Biochemist: A lysine stands out in this site, met by a phenylalanine, a glutamine and an aspartate from our 82-residue minibinder. It belongs to the target, a Cupin 2 conserved barrel domain-containing protein from Corynebacterium.

The target sequence is: MRINEHEWELVEGLNLPYQEDENSTHAQSRQARAVPQVTKVAELEGATVVRLSFRAGDTMANHKAPRPILVLGQTGSVTFTIGDADAGEPVDEITLAPGKAVHVDEGKIHALHADAPAVVTLLILG

The starting binder is: GKITKKEFFDILKKEASKWDEVEGFPKNLPSWFKITLKSKKTGESLELFVNIFENFAAVQADLYKKGEDKPSTEKRLQYDLQ

In silico complex, binder last:
């Protein structure tokens, strides 16, 4: 657990790529699924900072979060889709890259896909 | 192979049962949560940061030794889910 009594905090490591090392593993199989690496970078007042590091072809299939989120492009490009076509919802698609961010309300279905290596910052708000 | 969300939740329950104090263990499996596990004997704590997606779960496990504010061990585990 990290305890911070300062009035500010520096967050580092937001752009680190997918790391294939002994501290990271798929519990069943390295080749079982092409999903990005999910890393908690920091716990801040009002937000949890998570790094999502994509290899080429990695996908996070449709899912939703219990809190609002803000997703920011860090390196490369990630295709971000919002909405669930299977439920008859409109589906919007945007490209996240450095300089762009998307805010998503809690409970709203979204997915992410990278054609090439990429990193985004996920802020879980609240 | 793949495990169910219930089997994953049971894995977390089994790990938590090894510790003296448990904070933040959810009653139902939300898509994001943190569990803090503490040992009274050693003063160590284990923080599990858990993200559940439709087809996989990611767990970051940070172990803190007594009195330390940085983890001595950091591990990242991913589980394929049915």
């Amino acid at each position: 657990m990290r305890i911070n009594e300062h009035e500010w905090e520096l967050v580092e490591g937001l752009n680190l790529p997918y790391q294939e090392d002994e501290n990271s593993t798929h519990a069943q199989s390295r080749q079982a699924r092409a999903v990005p690496q999910v890393t908690k970078v920091a716990e801040l007042e009002g937000a949890t900072v998570v790094r999502l590091s994509f290899r080429a072809g990695d996908t996070m299939a449709n899912h939703k979060a219990p809190r609002p989120i803000l997703v920011l492009g860090q390196t490369g490009s990630v295709t971000f889709t919002i909405g669930d076509a299977d439920a008859g919802e409109p589906v919007d698609e945007i490209t996240l890259a450095p300089g762009k961010a998307v805010h998503v309300d809690e409970g709203k279905i979204h997915a992410l896909h990278a054609d090439a290596p990429a990193v985004v910052t996920l802020l879980i708000l609240g | 192979g793949k495990i169910t969300k219930k089997e994953f939740f049971d894995i977390l329950k089994k790990e938590a049962s090894k510790w003296d104090e448990v904070e933040g263990f959810p009653k139902n499996l939300p898509s994001w949560f943190k569990i803090t596990l503490k040992s009274k004997k050693t003063g160590e704590s284990l923080e599990l940061f858990v993200n559940i997606f439709e087809n996989f779960a990611a767990v970051q496990a940070d172990l803190y030794k007594k009195g330390e504010d940085k983890p001595s061990t950091e591990k990242r585990l991913q589980y394929d889910l049915q």

Structural biologist: All the structures and binding changes here are computed predictions, not laboratory measurements. Each mutant is compared with the parent sequence, the best binder up to that point.

Biochemist: What does F49R do, on the binder's third strand?

Structural biologist: It is predicted to weaken binding greatly. F49 rests against target K40, T48 and V50, whereas the mutant has no reliable placement. A positive charge beside K40 may be unwelcome.

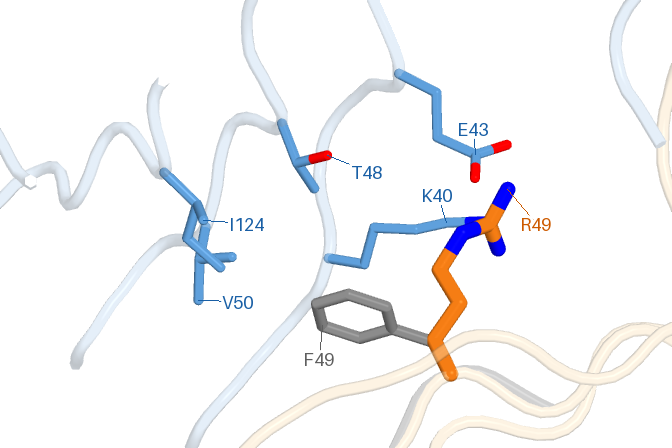
F49R overlaid on the parent's pose, with the old side chain gray, the new one orange, and target K40, E43, T48, V50 and I124 blue. Throughout, dashed lines are the polar contacts of just the one model drawn; the text follows the consensus of the predictions, so the two can differ.

Biochemist: And N55D/Q60N?

Structural biologist: The modelled interaction gets stronger, and this becomes the parent sequence. Loop residue N55 only grazes the target, but D55 forms a salt bridge and a backbone hydrogen bond with target R33, although binder D80 loses its own bridge there. On strand 4, Q60 hydrogen-bonds to the target backbone at K40, while the shorter N60 bonds to both V38 and K40. Either substitution could be responsible.

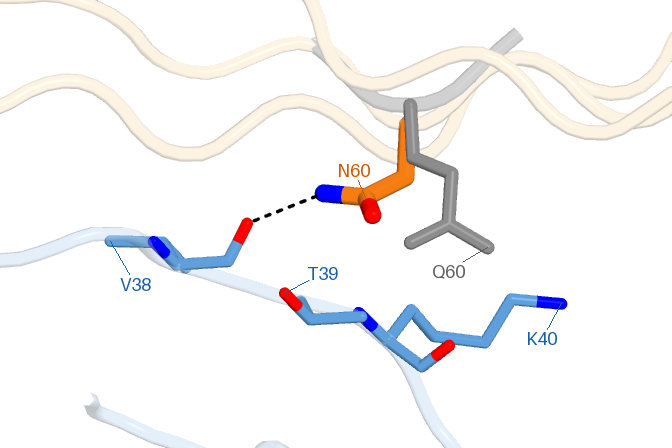
Q60N beside target V38, T39 and K40.

Biochemist: What about P30N, in a loop?

Structural biologist: It is expected to enhance affinity, and it is carried forward. P30 has no stable target contact, and N30 merely brushes target P66, while binder R76 regains packing against target S24. Removing proline may let the loop settle differently.

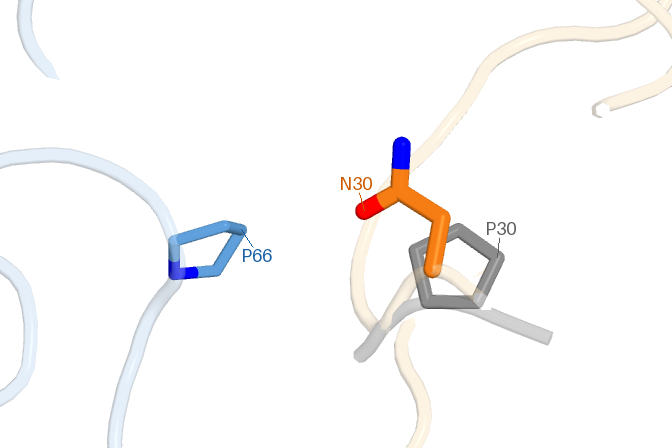
P30N with target P66.

Biochemist: How does R76Q fare, on strand 5?

Structural biologist: Predicted binding weakens sharply. R76 pairs its backbone with target N23 and T25, hydrogen-bonds to S24 and forms a salt bridge with D21, though it lies near the target's positive R51. The mutant's pose is too uncertain to show which loss matters.

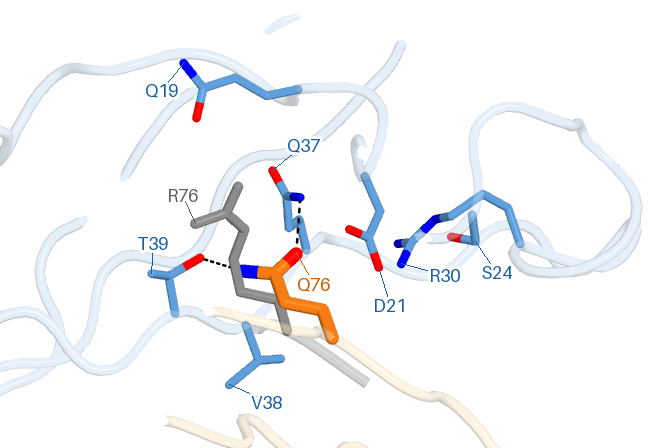
R76Q near target D21, S24 and T39.

Biochemist: What happens with F49W?

Structural biologist: The modelled interaction gets weaker. Tryptophan keeps phenylalanine's contacts with target K40 and T48 and adds E43, so lost packing is not the explanation. The larger ring may fit less comfortably.

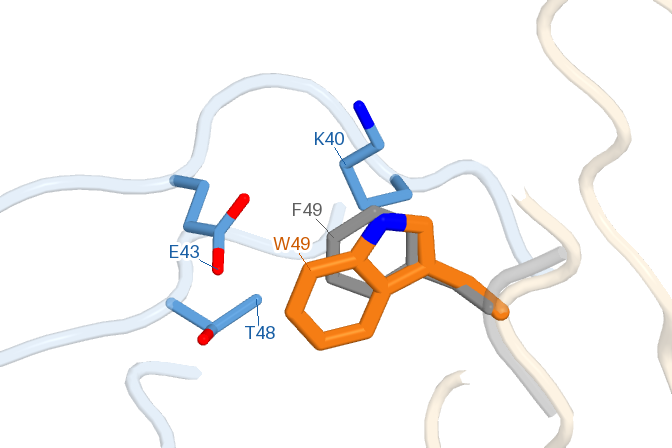
F49W with target K40, E43 and T48.

Biochemist: And R76H?

Structural biologist: Affinity is expected to fall steeply. Histidine keeps the backbone pairing with target N23 but loses that with T25, along with the bonds to D21 and S24. Binder Q78 also loses its pairing with target A27, suggesting a loosened strand.

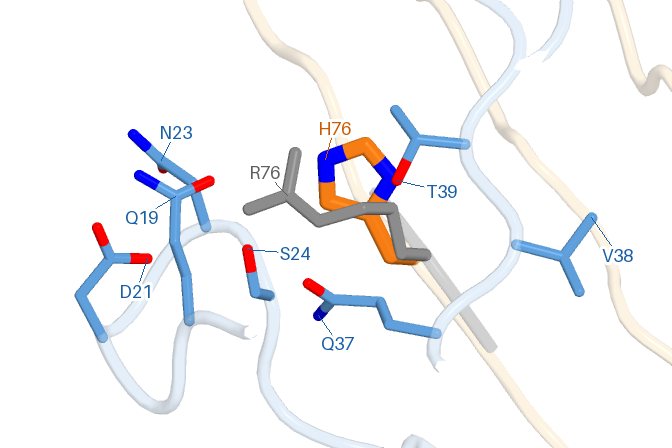
R76H among target D21, N23, S24 and T39.

Biochemist: What does N60L give?

Structural biologist: Much weaker predicted binding, with no dependable pose. Leucine is close to asparagine in size but has no amide to bond to the target backbone at V38 and K40, which probably explains the loss.

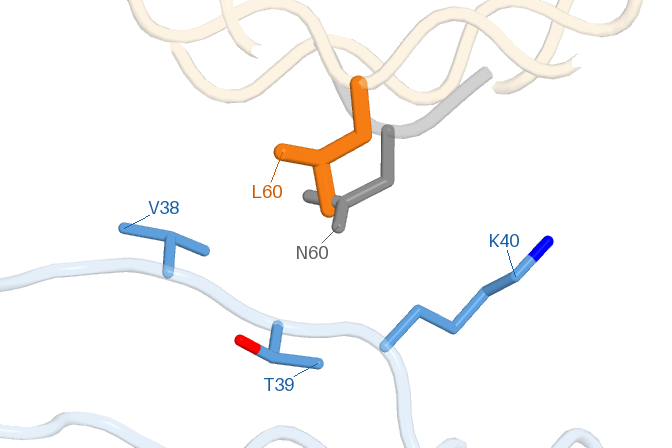
N60L alongside target V38, T39 and K40.

Biochemist: How about D80W, on strand 5?

Structural biologist: It is expected to reduce affinity substantially. In the current parent sequence, D80 lies against target R33 and again forms a salt bridge with it. The mutant cannot be placed with confidence, perhaps because of the lost charge or the added bulk.

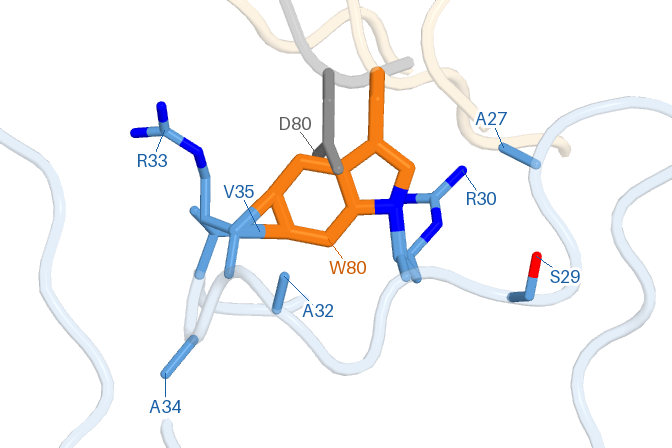
D80W near target A27, R33 and V35.

Biochemist: What comes of Y64W/Q78P?

Structural biologist: The modelled interaction becomes far weaker, and its geometry is uncertain. Y64, on strand 4, touches target R2, while Q78, on strand 5, pairs with the backbone of target T25 and A27. Proline lacks the backbone NH used in strand pairing, making it the likelier cause, but the substitutions are not separated.

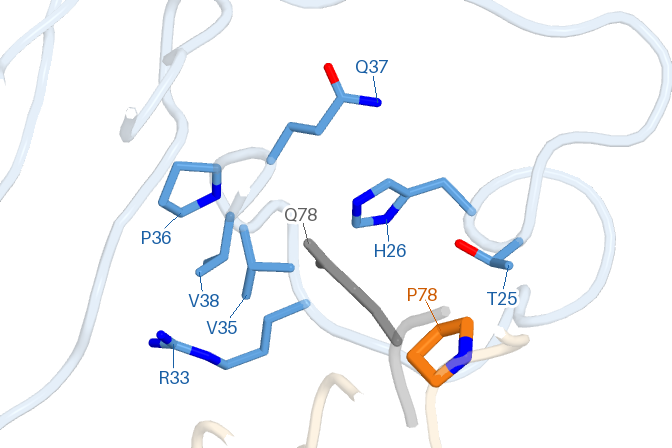
Q78P with target T25, H26 and V38.

Biochemist: And R76N?

Structural biologist: Predicted binding is essentially unchanged, so the parent sequence stays. Asparagine gives up the salt bridge to target D21, but retains backbone pairing with N23 and T25 and adds a hydrogen bond to the V38 backbone. The charge therefore seems dispensable. The contacts do not explain why the similar glutamine fares so differently.

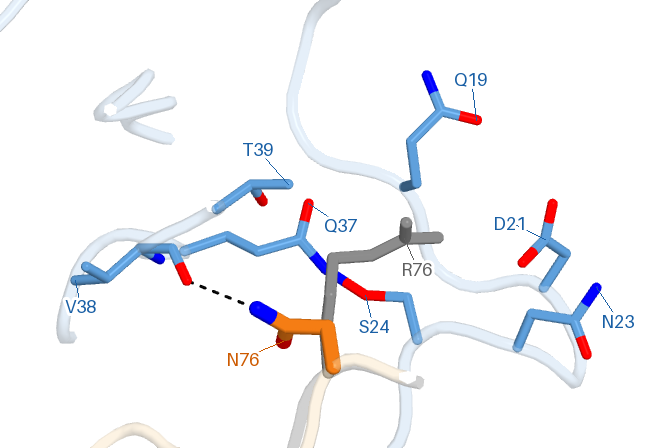
R76N among target D21, N23, S24 and V38.

Biochemist: What about F56I/K75L?

Structural biologist: That pair is predicted to weaken binding severely, leaving no trustworthy pose. F56, on strand 4, covers the target's hydrophobic V35, V38 and M60, whereas K75, on strand 5, hardly reaches target N23. Losing the broad ring is a plausible cause, though K75L may contribute.

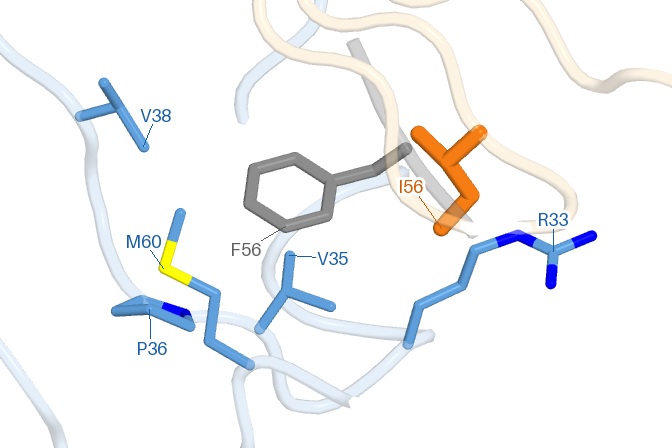
F56I facing target V35, V38 and M60.

Biochemist: How does L77F compare, on strand 5?

Structural biologist: Expected affinity stays about level, and the substitution is not kept. Leucine rests on target T25, while phenylalanine only skims N23 and A27. Binder R76 loses bonds to target D21, N23 and S24, possibly offset by a new hydrogen bond from binder D80 to the backbone of target R33.

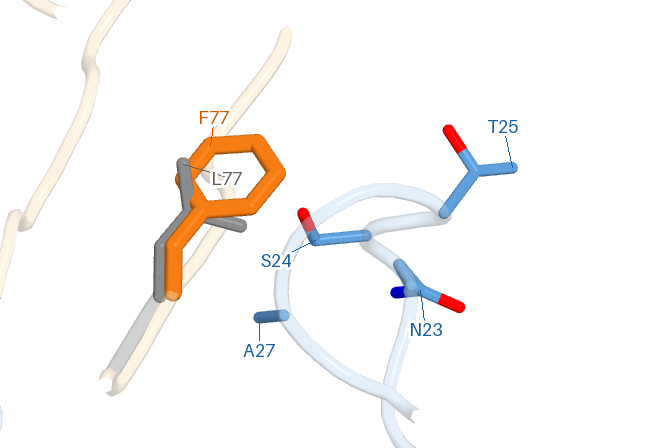
L77F beside target N23, S24, T25 and A27.

Biochemist: And A58V/E68D?

Structural biologist: This mutant is expected to reduce affinity. Position 58, on strand 4, touches target V38 either way, and loop position 68 has no lasting contact in either form. However, binder F56 loses its contact with target M60, and binder Q78 its bond to target V38. Valine may crowd its neighbours, though its effect is not isolated.

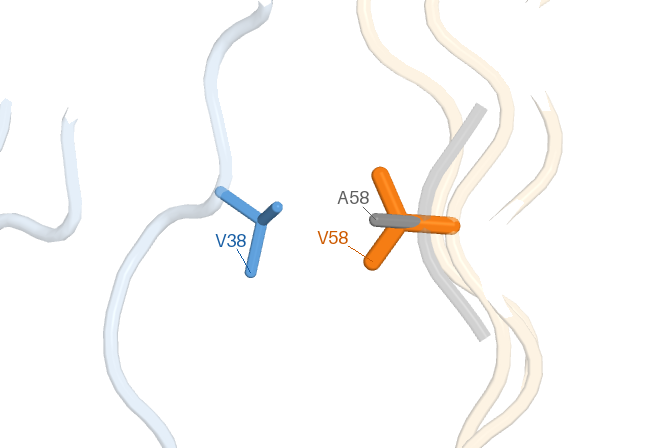
A58V with target V38.

Biochemist: What does L29D do?

Structural biologist: It is predicted to strengthen binding, giving a new parent sequence. Neither leucine nor aspartate makes a persistent target contact from this loop, so the contacts offer no explanation. An effect on loop shape is possible.

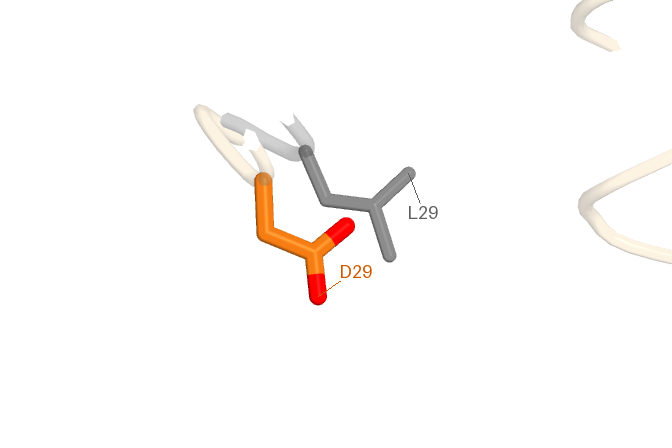
L29D, with no target residue near enough to draw.

Biochemist: What happens with D69L/R76F?

Structural biologist: The modelled interaction gets much weaker, and no reliable arrangement emerges. Loop residue D69 scarcely meets target M1, while R76 sits among target D21, N23, S24 and T25. An aromatic ring may suit that polar stretch poorly, but D69L could share the blame.

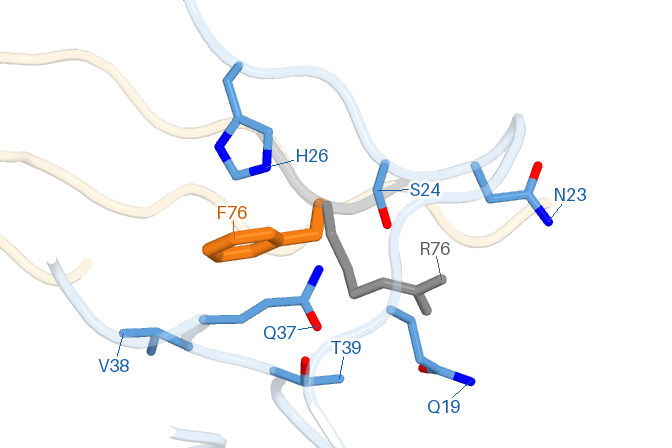
R76F overlaid on the parent's pose, near target N23, S24 and T39.

Biochemist: And S31V/W32S?

Structural biologist: Expected affinity drops a long way. W32, on strand 2, spans a hydrophobic patch of target A65, P66, I69, L122 and I124, but serine only brushes P66 and I124. In the adjoining loop, V31 sits more firmly on target P66 than S31 does, apparently too little to replace the ring.

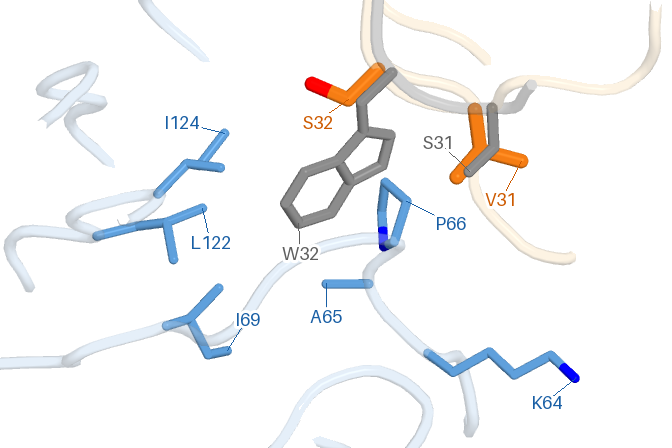
S31V/W32S with target A65, P66, I69, L122 and I124.

Biochemist: How about W32M/E47Y?

Structural biologist: Binding is predicted to weaken markedly. Methionine reaches target P66 and I124 but misses A65, I69 and L122. On strand 3, E47Y removes a negative charge near target E43 without making a stable contact. Reduced coverage of the patch would fit both W32 mutants, although each carries another substitution.

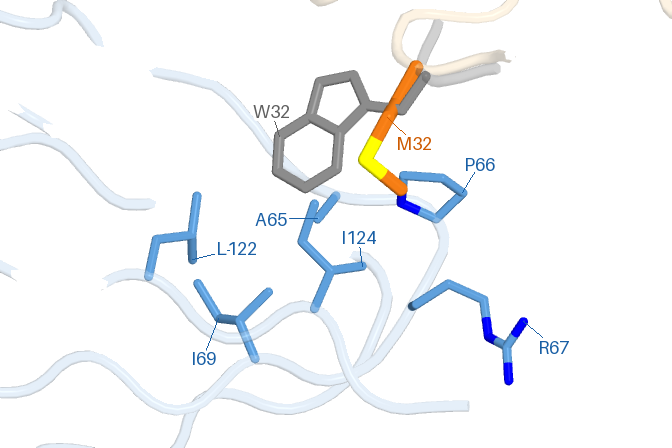
W32M facing target A65, P66, I69, L122 and I124.

Biochemist: What does N60L do now that the parent sequence carries L29D?

Structural biologist: The modelled interaction again gets far weaker, with no credible pose. As before, leucine cannot reproduce asparagine's hydrogen bonds to the backbone of target V38 and K40.

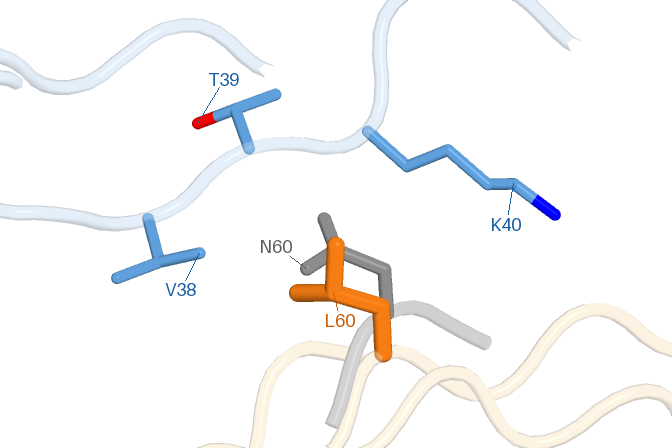
N60L with target V38, T39 and K40.

Biochemist: Which design comes out best overall?

Structural biologist: L29D/P30N/N55D/Q60N, which has a confidently modelled interface and is predicted to bind far more strongly than the starting binder.

Its sequence is: GKITKKEFFDILKKEASKWDEVEGFPKNDNSWFKITLKSKKTGESLELFVNIFEDFAAVNADLYKKGEDKPSTEKRLQYDLQ

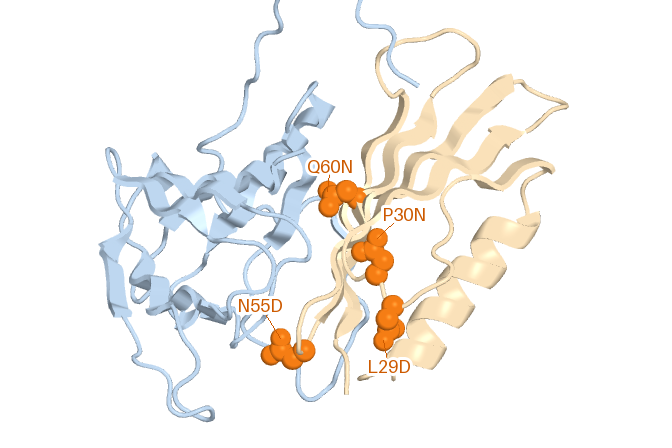
The final complex, with the target pale blue, the binder pale orange and the substituted side chains as orange spheres.

Biochemist: So what does this target want from a binder?

Structural biologist: The predictions favor aromatic side chains over its hydrophobic surfaces: binder W32 on the patch around target P66 and I124, and binder F53 and F56 on target V38 and M60. Around target K40, they favor phenylalanine at binder position 49 and a small amide at 60 that bonds to the backbone. Salt bridges join binder D55, D62 and K34 to target R33, K40 and E43, respectively, though none is tested alone.

Strand 5 appears to need its backbone pairing with target T25 and A27, with arginine or asparagine at binder position 76. Polar residues are preferred at loop positions 29 and 30, despite little direct contact. The predictions argue against arginine or tryptophan at 49, leucine at 60, glutamine or histidine at 76, and tryptophan at 80. Less certainly, the double mutants caution against proline at 78, extra bulk at 58, phenylalanine at 76 and smaller side chains at 32 or 56.